Changing a minibinder against a cupin domain-containing protein

The target is a cupin domain-containing protein from Eubacteriales: MSYFARMNPAVYTEPHGSVNYPIFTAENAPVSGVSASAAVYLNDEYPVPGVHEDNEGFYVYAGKGMAKVGDEETAISEGCCFYAPAGVKHQIKKDKDCGELKIFLFHF

The starting minibinder is: GFTIRDVELPEEERAAIAEVMGVEDDDDLPDDLSVEEIFDAFAERYPQFHKKKEALDEVEADDDLSEAERKEQIYQIMRSMVLTAEYLRRLLQ

All structures and binding outcomes here come from computation, not from experiments.

Trial 1. V23L leaves predicted affinity about where it is in the starting design, which serves as the reference. Position 23 lies in a binder loop, and neither valine nor leucine holds a steady contact with the target, so the extra carbon probably has nothing to act on. The change is not kept.

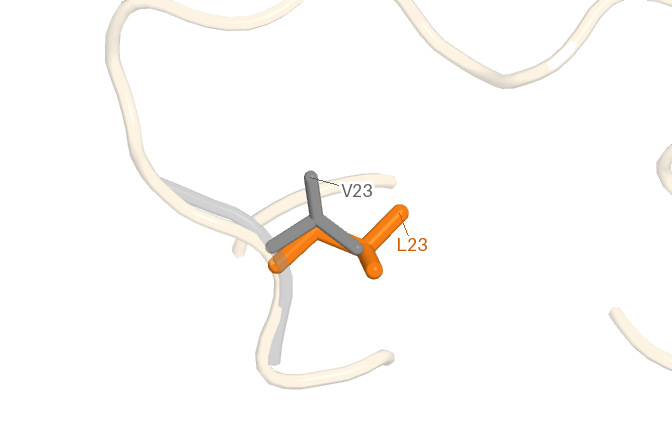
V23L, with the old side chain in gray and the new in orange; target residues are blue in close-ups, but none is near enough to appear here. These views use one predicted model apiece and draw its polar contacts as dashes; only those that persist from model to model count as bonds in the text.

Trial 2. L83H+L88V is expected to be a much weaker binder. Both leucines sit on binder helix 4, with L83 against target L42 and N43 and L88 against target Y12. The variant has no reliable pose. A polar imidazole may suit the L42 surface poorly, and valine has less reach than leucine, but the two effects cannot be separated. Both leucines stay.

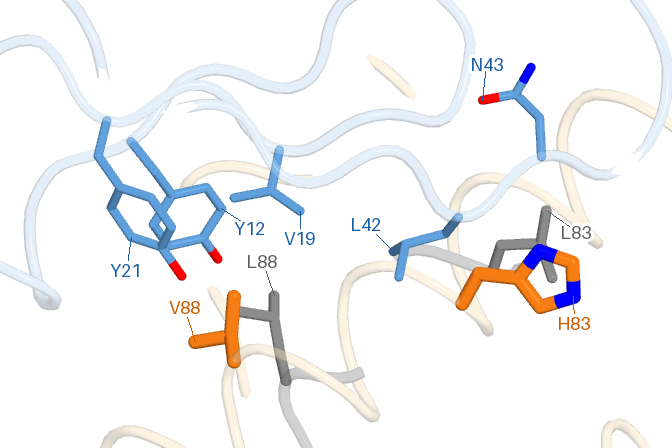
L83H+L88V with target Y12, V19, Y21, L42 and N43.

Trial 3. With Y87T+L91V, predicted binding is far weaker. On helix 4, Y87 lies across target V19, Y21, V40, L42 and E100 and hydrogen-bonds to Y21, while L91 only grazes Y21. The variant cannot be placed with confidence. Losing the large ring is the likelier cause, although the pair does not prove it. The reference is unchanged.

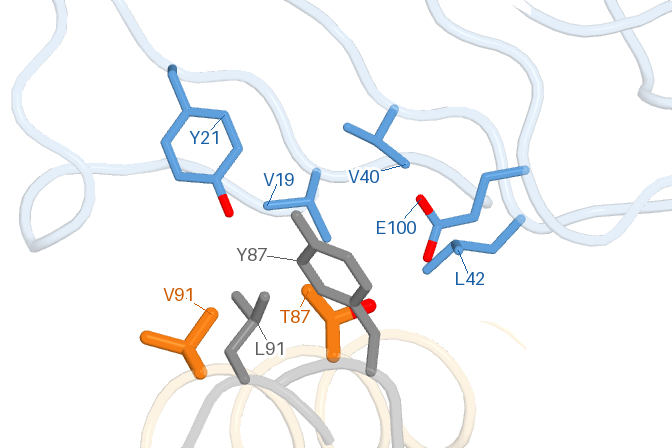
Y87T+L91V laid onto the earlier design's pose, with target V19, Y21, V40, L42 and E100.

Trial 4. Y87F lowers predicted affinity. Phenylalanine keeps the ring and removes only the hydroxyl that can hydrogen-bond to target Y21, yet the pose becomes uncertain. This suggests that the patch needs a well-placed polar group as well as hydrophobic bulk. Tyrosine is retained.

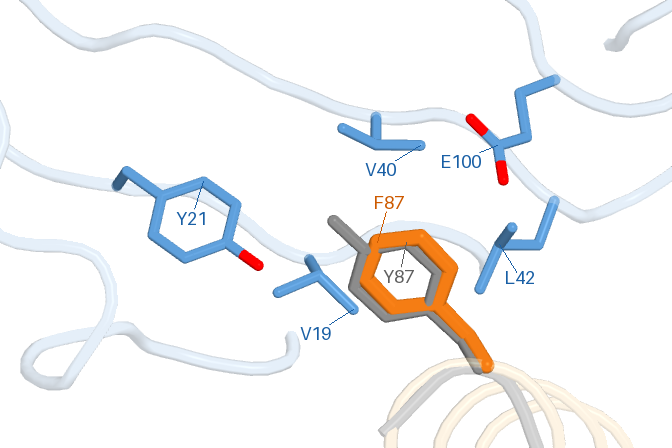
Y87F with target V19, Y21, V40, L42 and E100.

Trial 5. Q76L makes no real difference to predicted binding. The helix 4 glutamine only brushes target Y46 and P47, whereas leucine rests against P47. Binder Q48 and Y75 also pick up packing on target E14 and E45, respectively. These added contacts bring no clear benefit, and the reference keeps Q76.

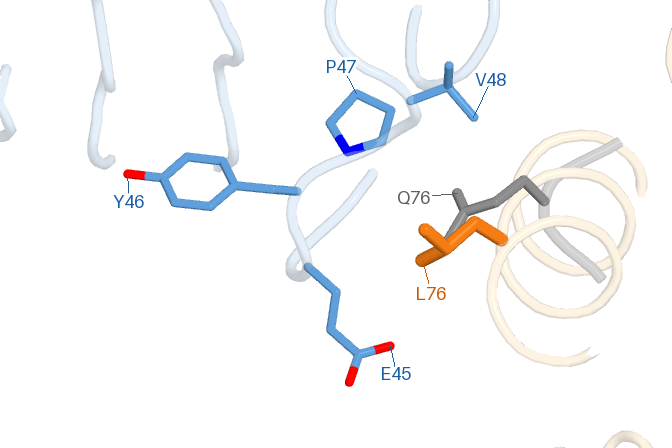
Q76L with target E45, Y46, P47 and V48.

Trial 6. Y75R+R89K is predicted to stabilize the complex and becomes the reference. Both positions are on helix 4. The hydrogen bond from Y75 to target E45 becomes a salt bridge from R75, which suits an acidic loop whose D44 and E45 already pair with binder R79. Position 89 has no lasting target contact either way, so R75 is the more plausible contributor, though it is not tested alone. Binder Q48 also trades its hydrogen bond to target Y12 for packing on V11 and backbone hydrogen bonding with T13.

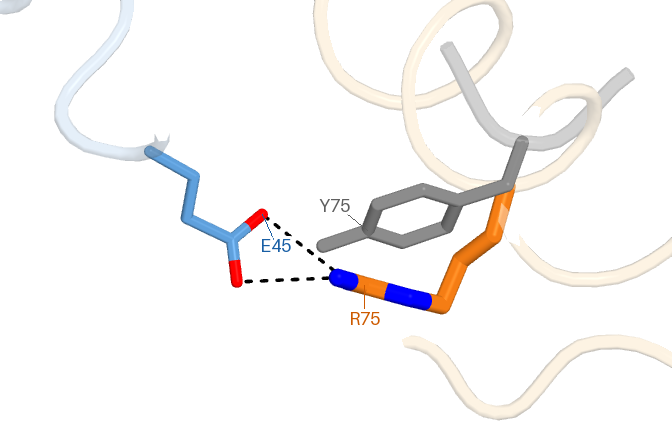
Y75R with target E45.

Trial 7. For S80K, predicted affinity is much lower. The small helix 4 serine hydrogen-bonds to the backbone of target P15 and G17, and with lysine there is no dependable pose. A long, charged side chain probably cannot fit where the helix lies so close to the target's main chain. S80 stays.

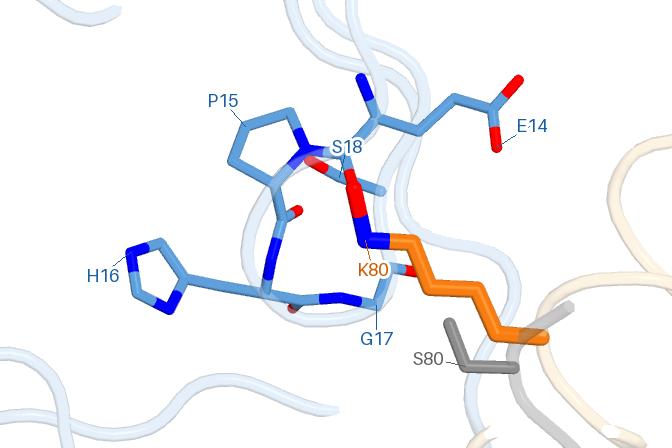
S80K with target E14, P15, H16, G17 and S18.

Trial 8. K51R+Y87L is predicted to destabilize the complex severely. In the reference, K51 on helix 3 packs against target Y12 and P15 and forms a salt bridge with E14, while Y87 covers target V19, V40 and L42 and hydrogen-bonds to Y21. The variant's placement is unreliable. Arginine preserves the charge, whereas leucine gives up both ring and hydroxyl, so the earlier results point toward Y87L without clearing K51R. Neither is carried forward.

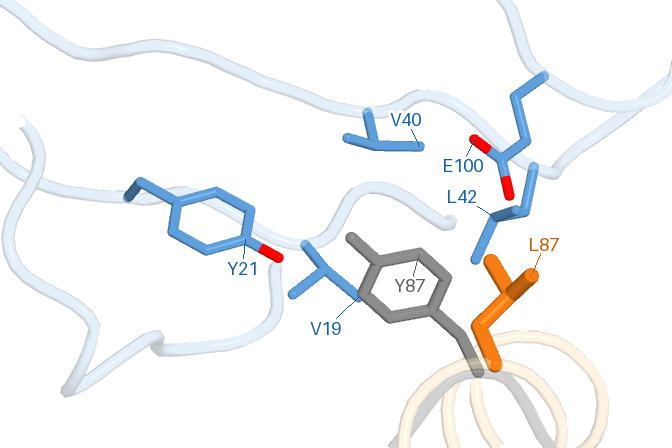
Y87L laid onto the earlier design's pose, with target V19, Y21, V40, L42 and E100.

Trial 9. Q48E gives weaker predicted binding. The glutamine, in a binder loop, packs on target V11 and makes backbone hydrogen bonds with T13. Glutamate keeps no steady contact, and binder T84 also comes away from target G17. Since the shapes are nearly identical, the negative charge may be unwelcome near a strand that carries target E14. The change is dropped.

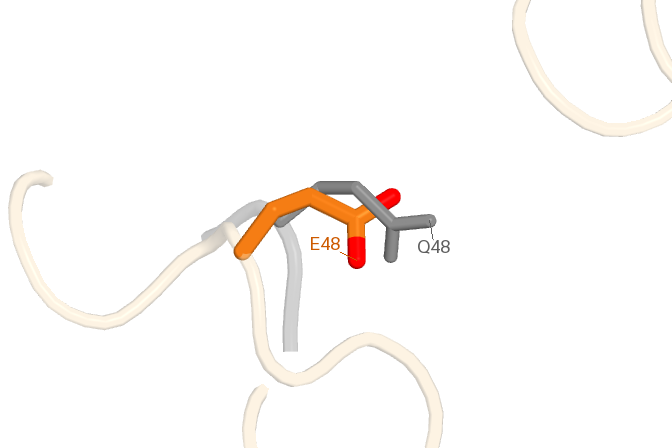
Q48E, with the old binder laid onto the new pose and no target residue near enough to draw.

Trial 10. Q48W is also expected to be a weaker binder. Tryptophan merely skims target Y12 and E14 and loses the glutamine's contacts with V11 and T13. Binder F49, T84 and L88 find new packing, but K51 loses its salt bridge to target E14 and its contact with P15. Both replacements at 48 seem to unsettle the fit along this strand, one through charge and the other through bulk. Q48 remains.

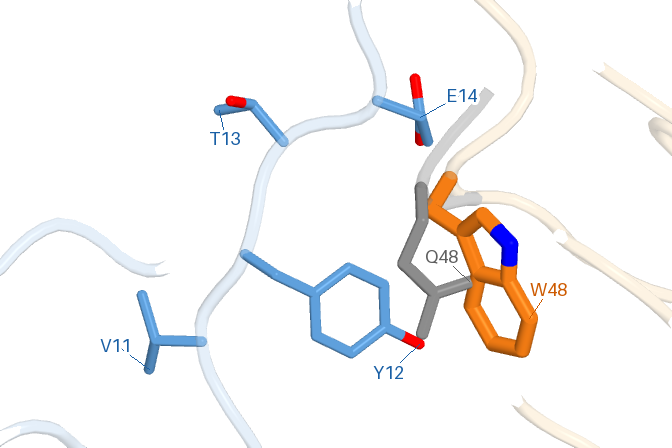
Q48W with target V11, Y12, T13 and E14.

Trial 11. K52H raises predicted affinity and becomes the reference. The helix 3 lysine hydrogen-bonds to target T13 and the backbone of E14, while histidine packs along T13, E14 and P15. A flat ring may fit this stretch better than a flexible chain. The effect also extends further: binder Q76 gains packing on target P47 and V48, and binder I77 on V48, while Q48 and F49 give up some contact around target V11 and T13.

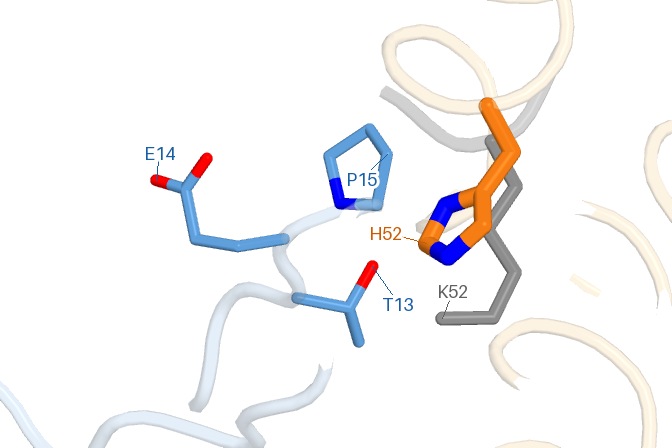
K52H with target T13, E14 and P15.

Trial 12. With R90I, predicted affinity is essentially level. The helix 4 arginine forms a salt bridge with target E100, and isoleucine has no steady partner. The salt bridge between binder R79 and target D44 also goes, as does L83's packing on target L42. The contacts do not explain why so little changes, but the E100 bridge appears dispensable. The reference keeps R90.

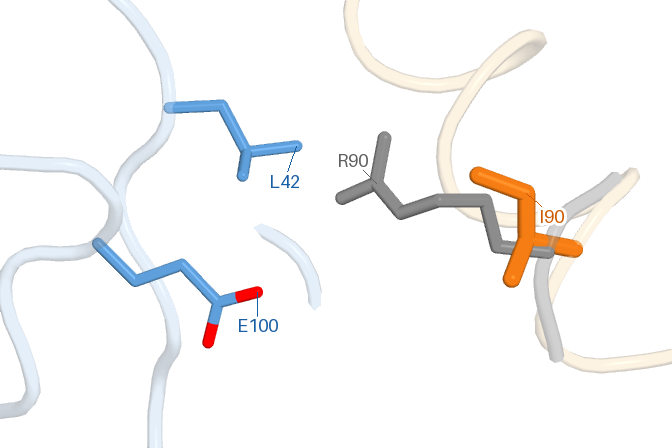
R90I with target L42 and E100.

Trial 13. Q76V+Y87L+L91M, all on helix 4, makes predicted binding much weaker. V76 still touches target P47 but loses the glutamine's packing on V48 and its hydrogen bonds to the Y46 and V48 backbone. L87 still covers target V19, V40 and L42 but neither packs on nor hydrogen-bonds to Y21. M91 keeps leucine's contact with target V11 and reaches Y21, which evidently is not enough. The result fits a need for tyrosine at 87, though the other changes may share the blame. None is kept.

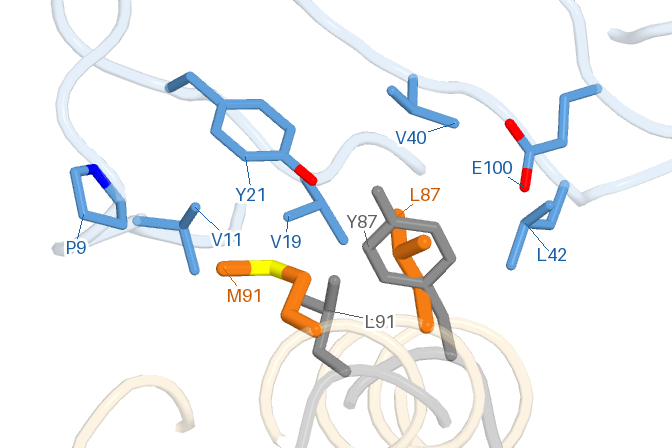
Y87L+L91M with target V11, V19, Y21, V40, L42 and E100.

Trial 14. H52Y is expected to bind about as well as the reference. Tyrosine packs on the same target T13, E14 and P15 and adds a hydrogen bond to T13, while binder Q48 loses its own backbone bond to that residue. The tie supports the idea that ring packing is what this position needs. Histidine stays.

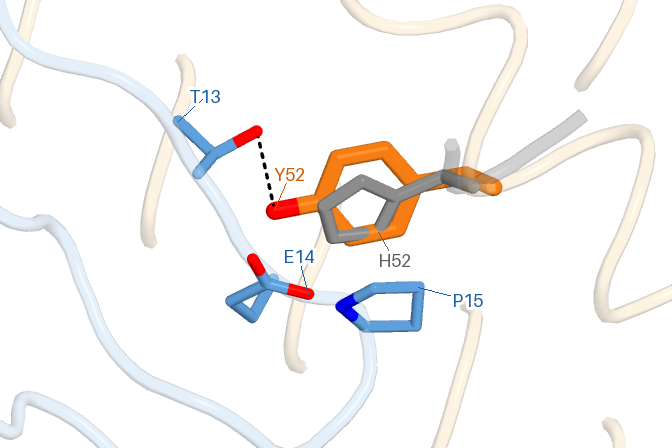
H52Y with target T13, E14 and P15.

Trial 15. Y87R+R90P is predicted to destabilize the complex. R87 packs on target V19 and L42 and takes over the E100 salt bridge that P90 cannot make, but the contacts with target Y21 and V40 are gone. An ion pair seems a poor substitute for the tyrosine's fit. Proline may also distort helix 4, so the cost cannot be assigned to one change. Both are discarded.

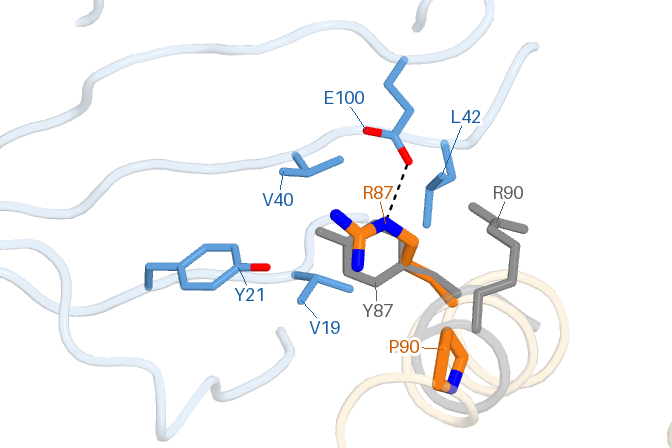
Y87R+R90P with target V19, Y21, V40, L42 and E100.

Trial 16. Q76L, now made on a reference carrying R75, K89 and H52, gives higher predicted affinity and is carried forward. Here glutamine packs on target P47 and V48 and hydrogen-bonds to the Y46 and V48 backbone, while leucine packs on E45 and V48. Binder K51 gains packing on target E14, although binder E72 ends up near the like-charged target E45. The same change was neutral in trial 5. Binder position 76 has since come into contact with target V48, which may give a nonpolar side chain more to bury.

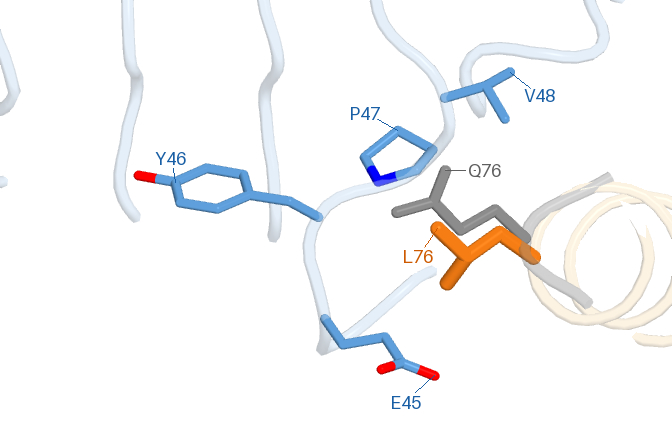
Q76L with target E45, Y46, P47 and V48.

Trial 17. E24G+T84A+E86I is expected to be a stronger binder and becomes the reference. Position 24 in a loop and position 86 on helix 4 have no steady target contact before or after. T84, also on helix 4, packs on target T13 and V19, whereas alanine only lightly touches these and L42. Meanwhile binder F49 gains packing on target T13, H52 a hydrogen bond to the E14 backbone, and Y87 packing on E100, while L91 leaves V11. A smaller residue at 84 may let its neighbors settle, and removing glutamates may ease repulsion from the acidic site, but no single change can be credited.

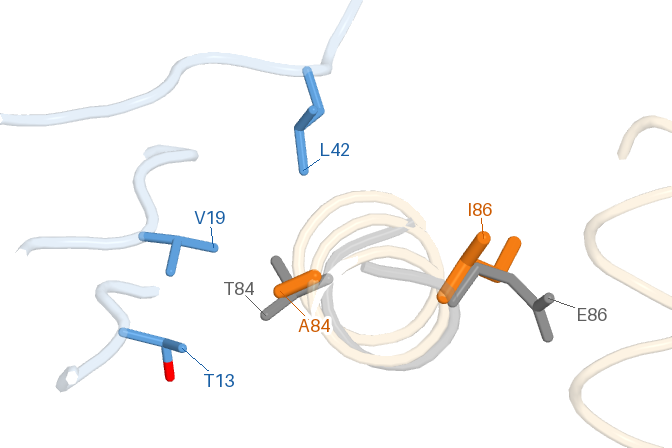
T84A+E86I with target T13, V19 and L42.

Trial 18. L76Y sharply lowers predicted affinity. Leucine packs on target E45 and V48. Tyrosine instead lies against H16, N43, Y46 and P47, hydrogen-bonding to N43 and the H16 backbone, and binder I77 loses its contact with target V48. The new contacts look attractive, but the larger ring may force the helix away from V48. Leucine stays.

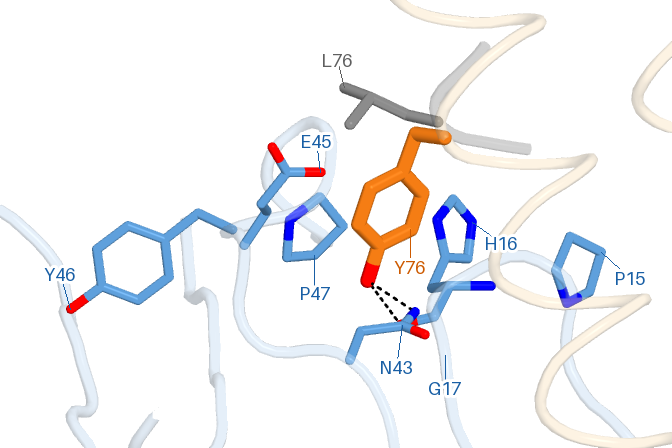
L76Y with target H16, N43, E45, Y46 and P47.

Trial 19. A15E has no appreciable effect on predicted binding. Neither side chain at this helix 1 position makes steady contact with the target, so the added charge is probably too remote to matter. It is not kept.

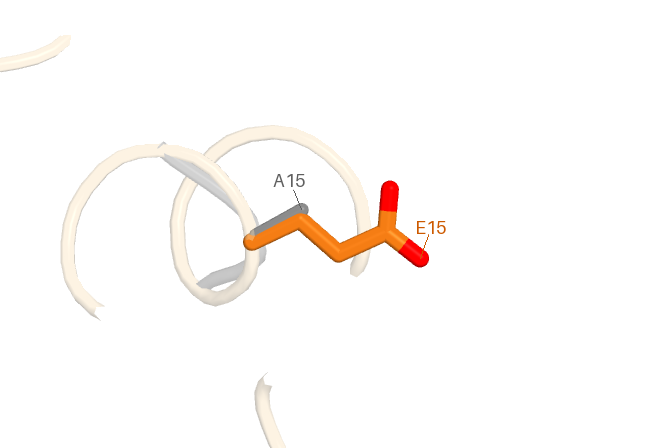
A15E, with no target residue close enough to be shown.

The best design is the one from trial 17, with much stronger predicted binding than the start and a confidently modelled interface. It carries E24G+K52H+Y75R+Q76L+T84A+E86I+R89K: GFTIRDVELPEEERAAIAEVMGVGDDDDLPDDLSVEEIFDAFAERYPQFHKHKEALDEVEADDDLSEAERKEQIRLIMRSMVLAAIYLKRLLQ

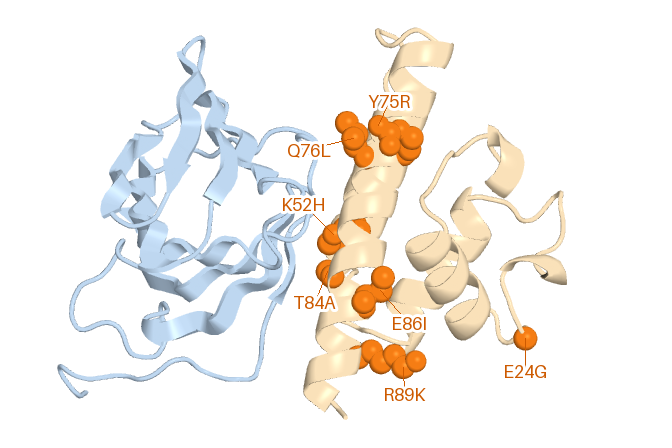
The final complex, with the target in pale blue, the binder in pale orange and the side chains that differ from the start as orange spheres.

The predictions favor a binder whose helix 4 carries most of the interface, anchored by tyrosine at 87. Its ring covers target V19, Y21, V40, L42 and E100 while it hydrogen-bonds to Y21. Every variant replacing it loses predicted affinity, even phenylalanine alone. Nearby, the models favor keeping leucine at 83 against target L42 and N43, and a small serine at 80 against the target backbone. Alanine at 84 is part of the best design, though it was never tested alone.

At the target's D44 to V48 loop, the favored pattern is positive charge beside moderate hydrophobic bulk. Binder R75 and R79 meet the acidic D44 and E45, while L76 and I77 lie on V48. Along target T13 to P15, the predictions favor a ring at binder position 52, either histidine or tyrosine, with K51 paired to E14 and glutamine kept at 48.

The changes to avoid are lysine at 80, tyrosine at 76, glutamate or tryptophan at 48, and the L83H+L88V pair. The salt bridge from binder R90 to target E100 appears optional, and the changes tried at 15 and 23, away from the interface, make little predicted difference.